# Shaping a nanobody against a cyanobacterial calcium-binding protein

The target is a calcium-binding protein from Cyanophyceae, or possibly one domain of it. Its site is a patch of strands bearing hydrophobic side chains, bordered by a highly charged loop.

Target sequence: MGEDRITDFDIERDIILINRTTFTAIDSGDSFENVFATVTSNNDAATEDAVIVYNTDNGNLFYNQNGSDAGLGSGGVFVTLDNAPVVDADNFSFVG

The binder is a 126-residue nanobody that begins as: QVQLQESGGGLVQAGGSLRLSCAASGGTLSPYVVAWFRQAPGKAREFAAGIDLYEGKTDYEDSVKGRFTISRDNAKNTMYLQMNSLKPEDTAVYYCAATANYGVVRRSDENEYDYWGKGTQVTVSS

A model of the two together, with the target as the first chain:
């Protein structure tokens, strides 16, 4: 429920720090391509294998705790980038 | 408790170079993002450069891109700002700052940063 809403995420300035001690489905050493995927609808986020799912239409970032299993497990939307920017590996740093 | 100390400031002619250092001590927190801010006389403090300490992703304010390079030495618990091709408008007090917060870090927003050094003066003469 600690969802944040960012109205003006700046792809040049801002970075999303993901703490693996909180986002425990992200294993140490996982590559960005293995943990991150994009979708165009919220419903599709629940069926993605990736642990971090970004809805490019509305800017929702999902934690997909249970992978390809139905639903999101204990996850859900953890931040919304209202301006729905194009983000990539440069905008994330995994810590912990 | 983390404490930050800048060094390396001074007087330099336009076109010259300086390297600033930011040494961290106190050891009980490991900051995740560190940055340099600068404040010219009579102006608001502004972001210059930032780097995350885990993956080394950098960011630069547009007016310093290509001239300034931020780097780190994790073994020395020290961050650096290499400043080349200095201009009179680079004259400012330079502050290093750090945050240990998670989530979206607005690297250019000084309110993101919990720890600040006292600043070091850089003066660029024409």
């Amino acid at each position: 429920m600690g969802e944040d809403r960012i109205t003006d995420f700046d792809i040049e300035r801002d970075i999303i720090l993901i703490n693996r001690t909180t986002f425990t489905a992200i294993d140490s050493g996982d590559s960005f391509e293995n943990v991150f995927a994009t979708v165009t609808s919220n419903n599709d986020a629940a069926t993605e294998d990736a642990v971090i799912v970004y809805n490019t239409d509305n800017g929702n970032l999902f934690y997909n705790q249970n992978g390809s299993d139905a639903g999101l497990g204990s996850g859900g939307v953890f931040v919304t980038l209202d301006n729905a920017p194009v983000v990539d590996a440069d905008n994330f740093s995994f810590v912990g | 408790q983390v404490q930050l100390q800048e060094s390396g400031g001074g007087l330099v002619q336009a076109g010259g170079s300086l390297r600033l250092s930011c040494a961290a001590s106190g050891g009980t927190l490991s900051p995740y993002v560190v940055a340099w801010f600068r404040q010219a006389p009579g102006k608001a403090r502004e972001f210059a450069a930032g780097i995350d300490l885990y993956e080394g992703k950098t960011d630069y304010e547009d007016s310093v891109k290509g001239r300034f390079t931020i780097s780190r030495d994790n073994a020395k618990n020290t961050m650096y700002l290499q400043m080349n091709s200095l201009k009179p408008e680079d004259t400012a007090v330079y502050y290093c700052a750090a945050t240990a917060n998670y989530g979206v870090v607005r690297r250019s927003d000084e309110n993101e940063y919990d720890y600040w050094g006292k600043g070091t003066q850089v003066t660029v003469s024409s």

Numbering runs sequentially along each chain, without an antibody scheme. All structures and binding effects here come from computation, not measurement. Each mutant is built on and compared with the current lead, initially the starting design.

## 1. G103S

The binder's G103, in CDR3, forms a backbone-to-backbone hydrogen bond with target L17. With serine here, predicted binding is sharply reduced. No reliable pose emerges, which hints that this spot needs glycine's compactness or backbone freedom.

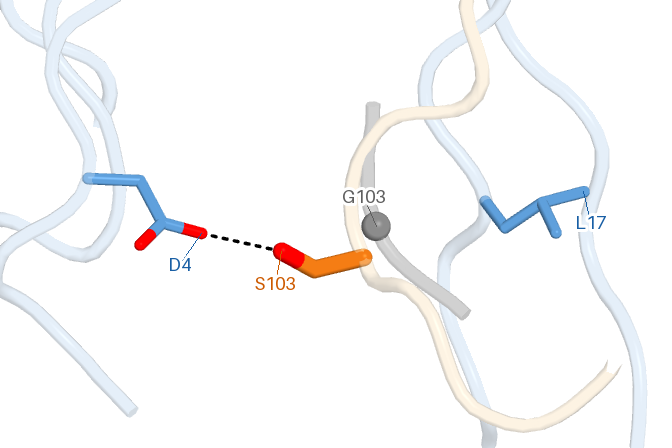
G103S near target D4 and L17, with the old side chain gray, the new one orange and target residues blue. Here and below, any dashes link polar atoms that lie close in one sampled model; the description keeps to bonds found in a majority of the models.

## 2. E55W

In CDR2, E55 rests against target S93 and hydrogen-bonds to the backbone of F94. The tryptophan replacement is computed to be unfavorable. Its placement is uncertain, but a bulky ring probably cannot stand in for the carboxylate as a hydrogen-bond acceptor.

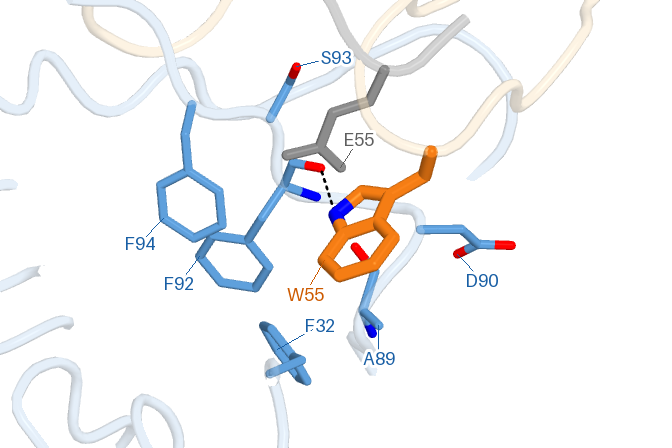
E55W with target F92, S93 and F94.

## 3. Y54F

Y54, also in CDR2, leans on target V95. Removing its hydroxyl leaves predicted binding essentially unchanged. Phenylalanine keeps the V95 contact, suggesting that the ring does the work at this stage. The current lead retains tyrosine.

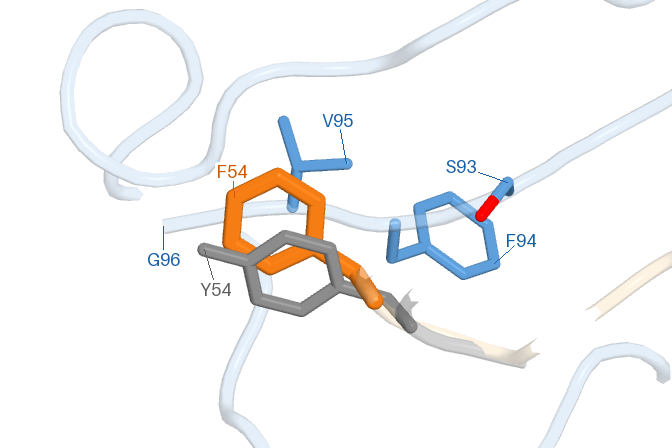
Y54F beside target F94, V95 and G96.

## 4. R107K

CDR3's R107 hydrogen-bonds to the backbone of target R13 and lies against R13 and I15. With lysine, the modelled interface deteriorates badly. The complex has no dependable structure, so positive charge alone seems insufficient here.

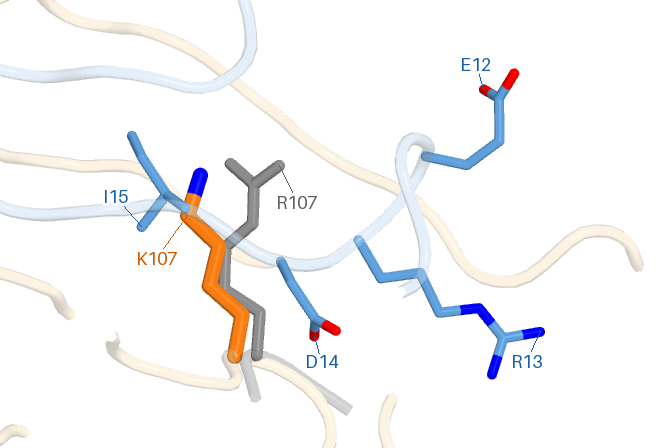
R107K alongside target R13 and I15.

## 5. R107P

Proline now replaces the same arginine next to target R13 and I15. Predicted binding is greatly reduced, and the pose is again unresolved. Proline restricts the backbone and lacks an amide hydrogen, either of which could disturb this stretch of CDR3.

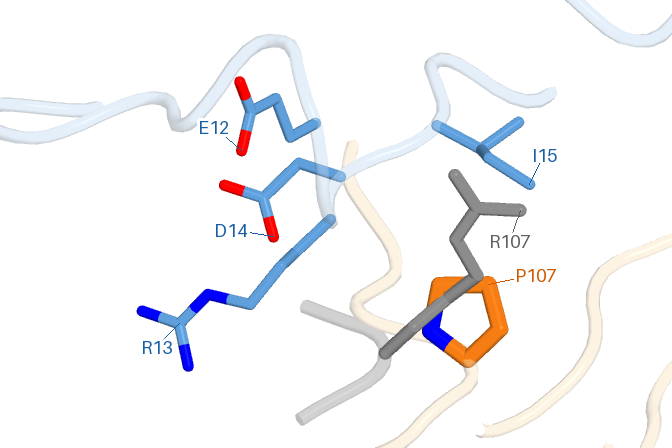
R107P with target R13, D14 and I15.

## 6. E55H

Histidine takes the place of the glutamate that meets target S93 and F94. The modelled interface deteriorates, leaving no trustworthy arrangement to inspect. Since both a large and a small ring fall short, glutamate's charge or flexible reach may be what matters.

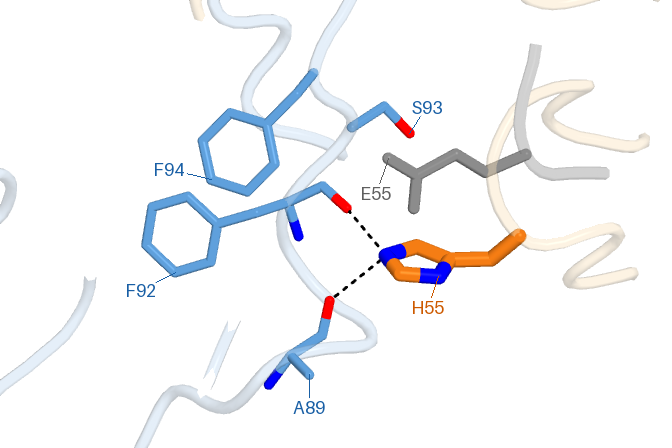
E55H near target S93 and F94.

## 7. G103D

Aspartate replaces the glycine paired with target L17. This is computed to be strongly unfavorable. The binder cannot be placed with confidence, consistent with a position that accommodates side chains poorly.

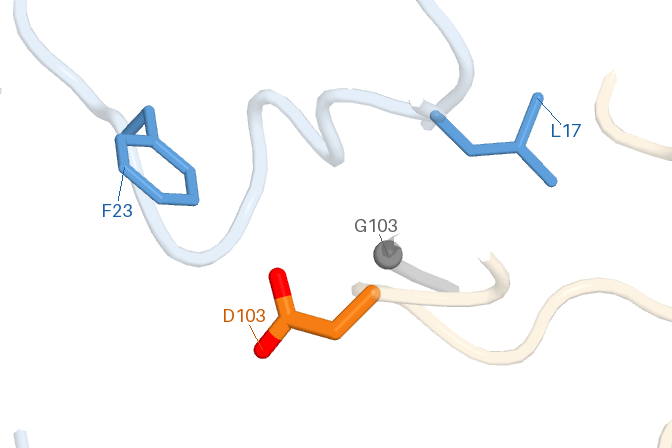
G103D with target L17 and F23.

## 8. G103V

This mutant puts a branched, hydrophobic side chain at the same backbone link to target L17. Predicted binding is reduced, though less than with serine or aspartate.

Valine preserves the hydrogen bond and touches target F78, perhaps offsetting part of the cost. Binder Y32 gains a hydrogen bond to target N19, but binder Y102 stops packing against it, and framework K65 comes close to the like-charged target R13.

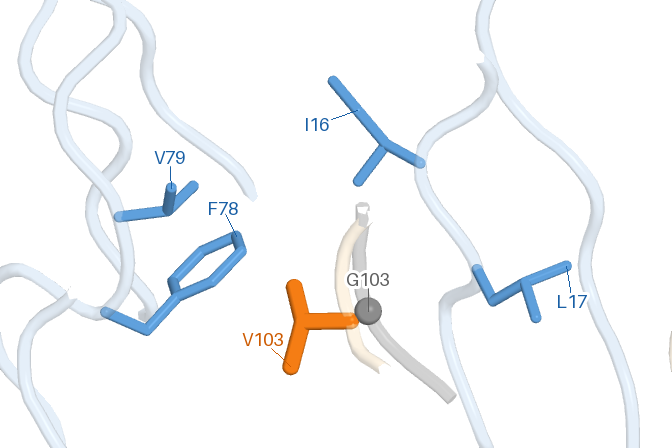
G103V among target L17, F78 and V79.

## 9. D52E

D52, in CDR2, touches target I15 and hydrogen-bonds to S93. When it is lengthened to glutamate, the modelled interface improves.

E52 keeps both interactions and also packs against S93, although binder K57 loses contact with target D90. The extra methylene plausibly lets the acid sit more comfortably on the strand. D52E joins the current lead.

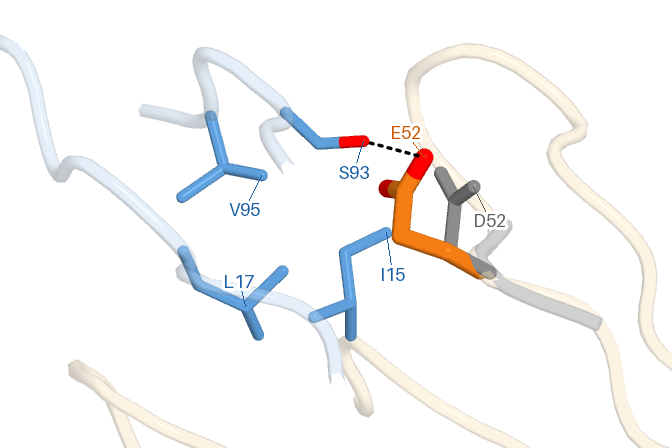
D52E with target I15, L17 and S93.

## 10. G103P

Proline is introduced where glycine bonds to the backbone of target L17. The replacement is computed to be highly unfavorable.

The pose shifts: P103 meets target M1, F23 and F78, and the L17 backbone bond passes to binder V104. Binder V33 and Y102 pick up L17, while Y32 leaves L17 and V95, and E52 leaves I15. Proline cannot donate a backbone hydrogen bond, which may force this change of register.

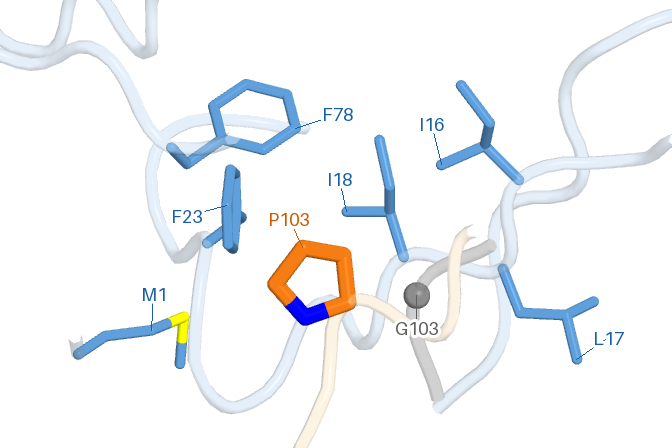
G103P amid target M1, L17, F23 and F78.

## 11. Y54L

Leucine replaces the aromatic ring resting on target V95. Predicted binding is reduced.

L54 still reaches V95, but binder E55 loses its bond to target F94, and binder D62 and R107 give up a salt bridge and packing, respectively, with target R13. Given that phenylalanine is tolerated, a flat ring may help seat the binder.

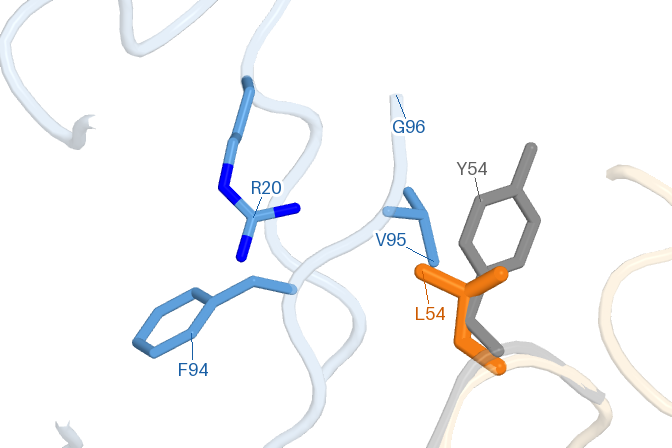
Y54L next to target F94 and V95.

## 12. R107E

This replacement reverses the charge of the arginine lying along target R13 and I15. The modelled interface deteriorates severely, with no credible pose. Nearby target acids E12 and D14 might repel glutamate, but the lysine result shows that charge cannot be the whole explanation.

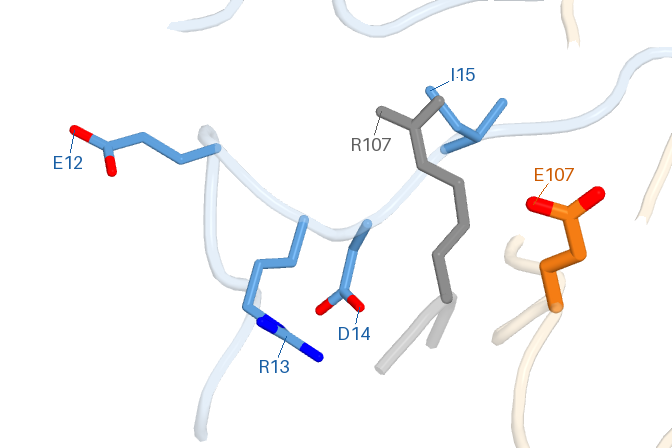
R107E with target E12, R13, D14 and I15.

## 13. R107Y

Tyrosine takes over the position contacting target R13 and I15. Predicted binding is improved.

Y107 packs against I15 and bonds to R13 backbone to backbone. Binder E52 trades target I15 for L17, K57 regains D90, and Y32 loses L17. Arginine and tyrosine both carry a broad, flat group that lysine, proline and glutamate lack, so shape may count for more than charge. R107Y is carried forward with D52E.

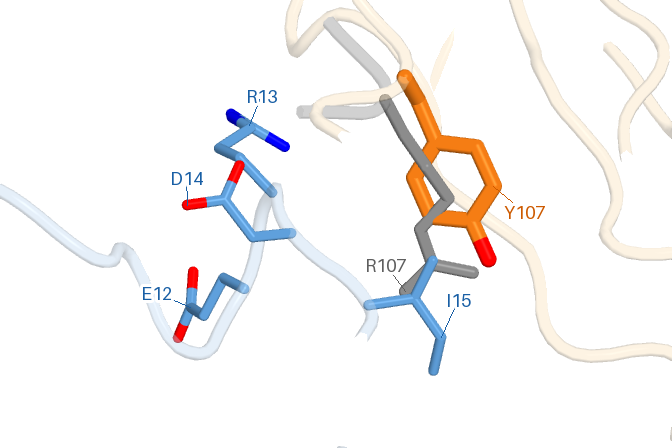
R107Y beside target R13 and I15.

## 14. Y32H

In the current lead, Y32 of CDR1 touches target V95. Histidine is computed to be unfavorable here.

H32 retains that contact; binder Y54 gains target F94 and Y102 gains V95, while K57 loses I15. These changes offer no clear explanation, though a smaller, more polar ring may cover the hydrophobic surface less well.

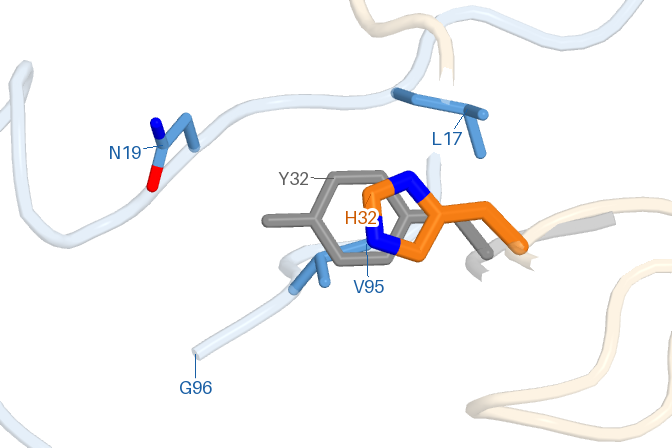
Y32H near target L17, N19 and V95.

## 15. G103S

Serine again replaces the glycine bonded to target L17, now alongside E52 and Y107. Predicted binding is once more heavily reduced, and the structure is too uncertain to interpret. The preference for glycine appears to persist in this background.

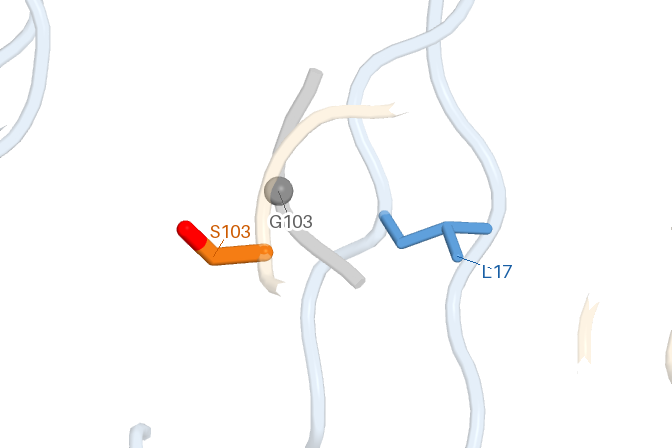
G103S opposite target L17.

## 16. Y102D

CDR3's Y102 lies against target N19, without a hydrogen bond to it in the current lead. With aspartate, the modelled interface improves.

D102 keeps the contact and hydrogen-bonds to N19, suggesting that a short acceptor suits this polar spot. Binder Y54 also gains a bond to the backbone of target G96, while E52 loses L17 and K57 loses I15. Y102D enters the current lead.

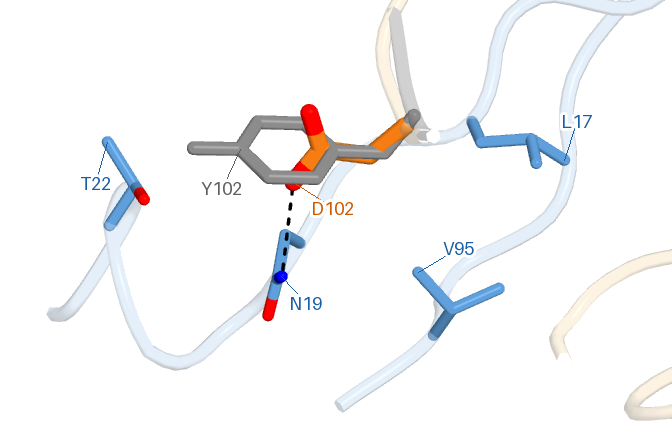
Y102D with target L17, N19 and T22.

## 17. R106Q

R106, in CDR3, forms salt bridges with target D8 and D14, bonds to the D8 backbone and packs against D14. The glutamine replacement is computed to be unfavorable.

Q106 hydrogen-bonds to both aspartates but cannot pair with their charge, the likeliest cause. Binder Y60 and D62 also lose their links to target R13, and Y54 its bond to G96. New contacts, including a salt bridge from binder E61 to R13, apparently do not compensate.

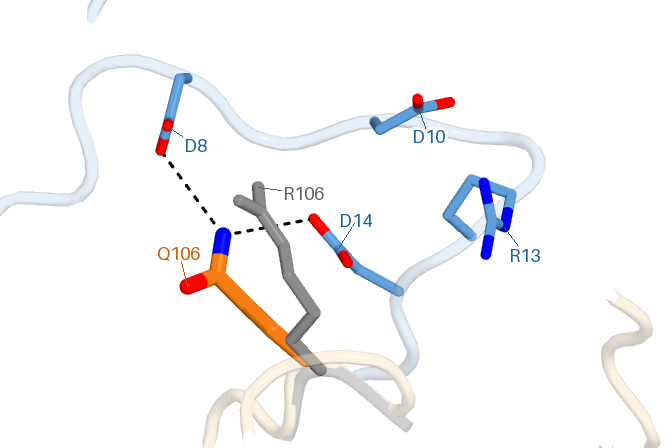
R106Q facing target D8 and D14.

## What this target wants from a binder

The best design is D52E/Y102D/R107Y. Its predicted binding is greatly improved over the start, and its interface is modelled with confidence.

Final sequence: QVQLQESGGGLVQAGGSLRLSCAASGGTLSPYVVAWFRQAPGKAREFAAGIELYEGKTDYEDSVKGRFTISRDNAKNTMYLQMNSLKPEDTAVYYCAATANDGVVRYSDENEYDYWGKGTQVTVSS

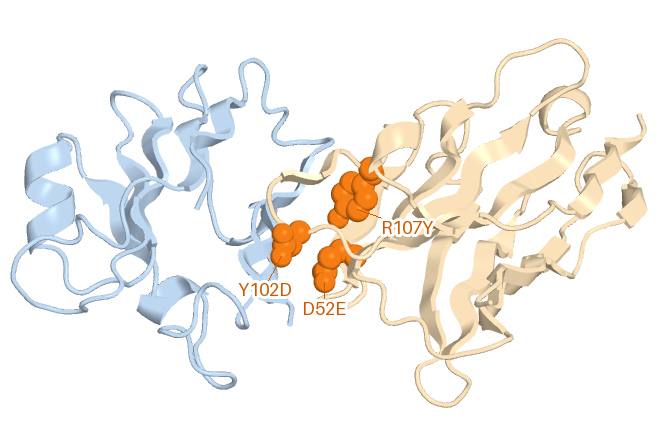
The final complex, with the target pale blue, the binder pale orange and side chains that differ from the start as orange spheres.

The predictions favor a CDR3 that runs along the target's strand, with binder G103, V105 and Y107 bonding through their backbones to target L17, I15 and R13. They favor glycine at 103, a positive arginine at 106 for target D8 and D14, a flat tyrosine at 107 over I15, and aspartate at 102 for N19.

Around that core, the models prefer glutamates at binder positions 52 and 55 for target S93 and the F94 backbone, and aromatic rings at 32 and 54 over V95. Other contacts go untested by replacement: binder V104 covers target I6 and F9, K57 bonds to the A89 and F92 backbones, and D59, Y60 and D62 hold R13.

The predictions argue against serine, aspartate, valine or proline at 103; lysine, proline or glutamate at 107; tryptophan or histidine at 55; leucine at 54; histidine at 32; and giving up the charge at 106.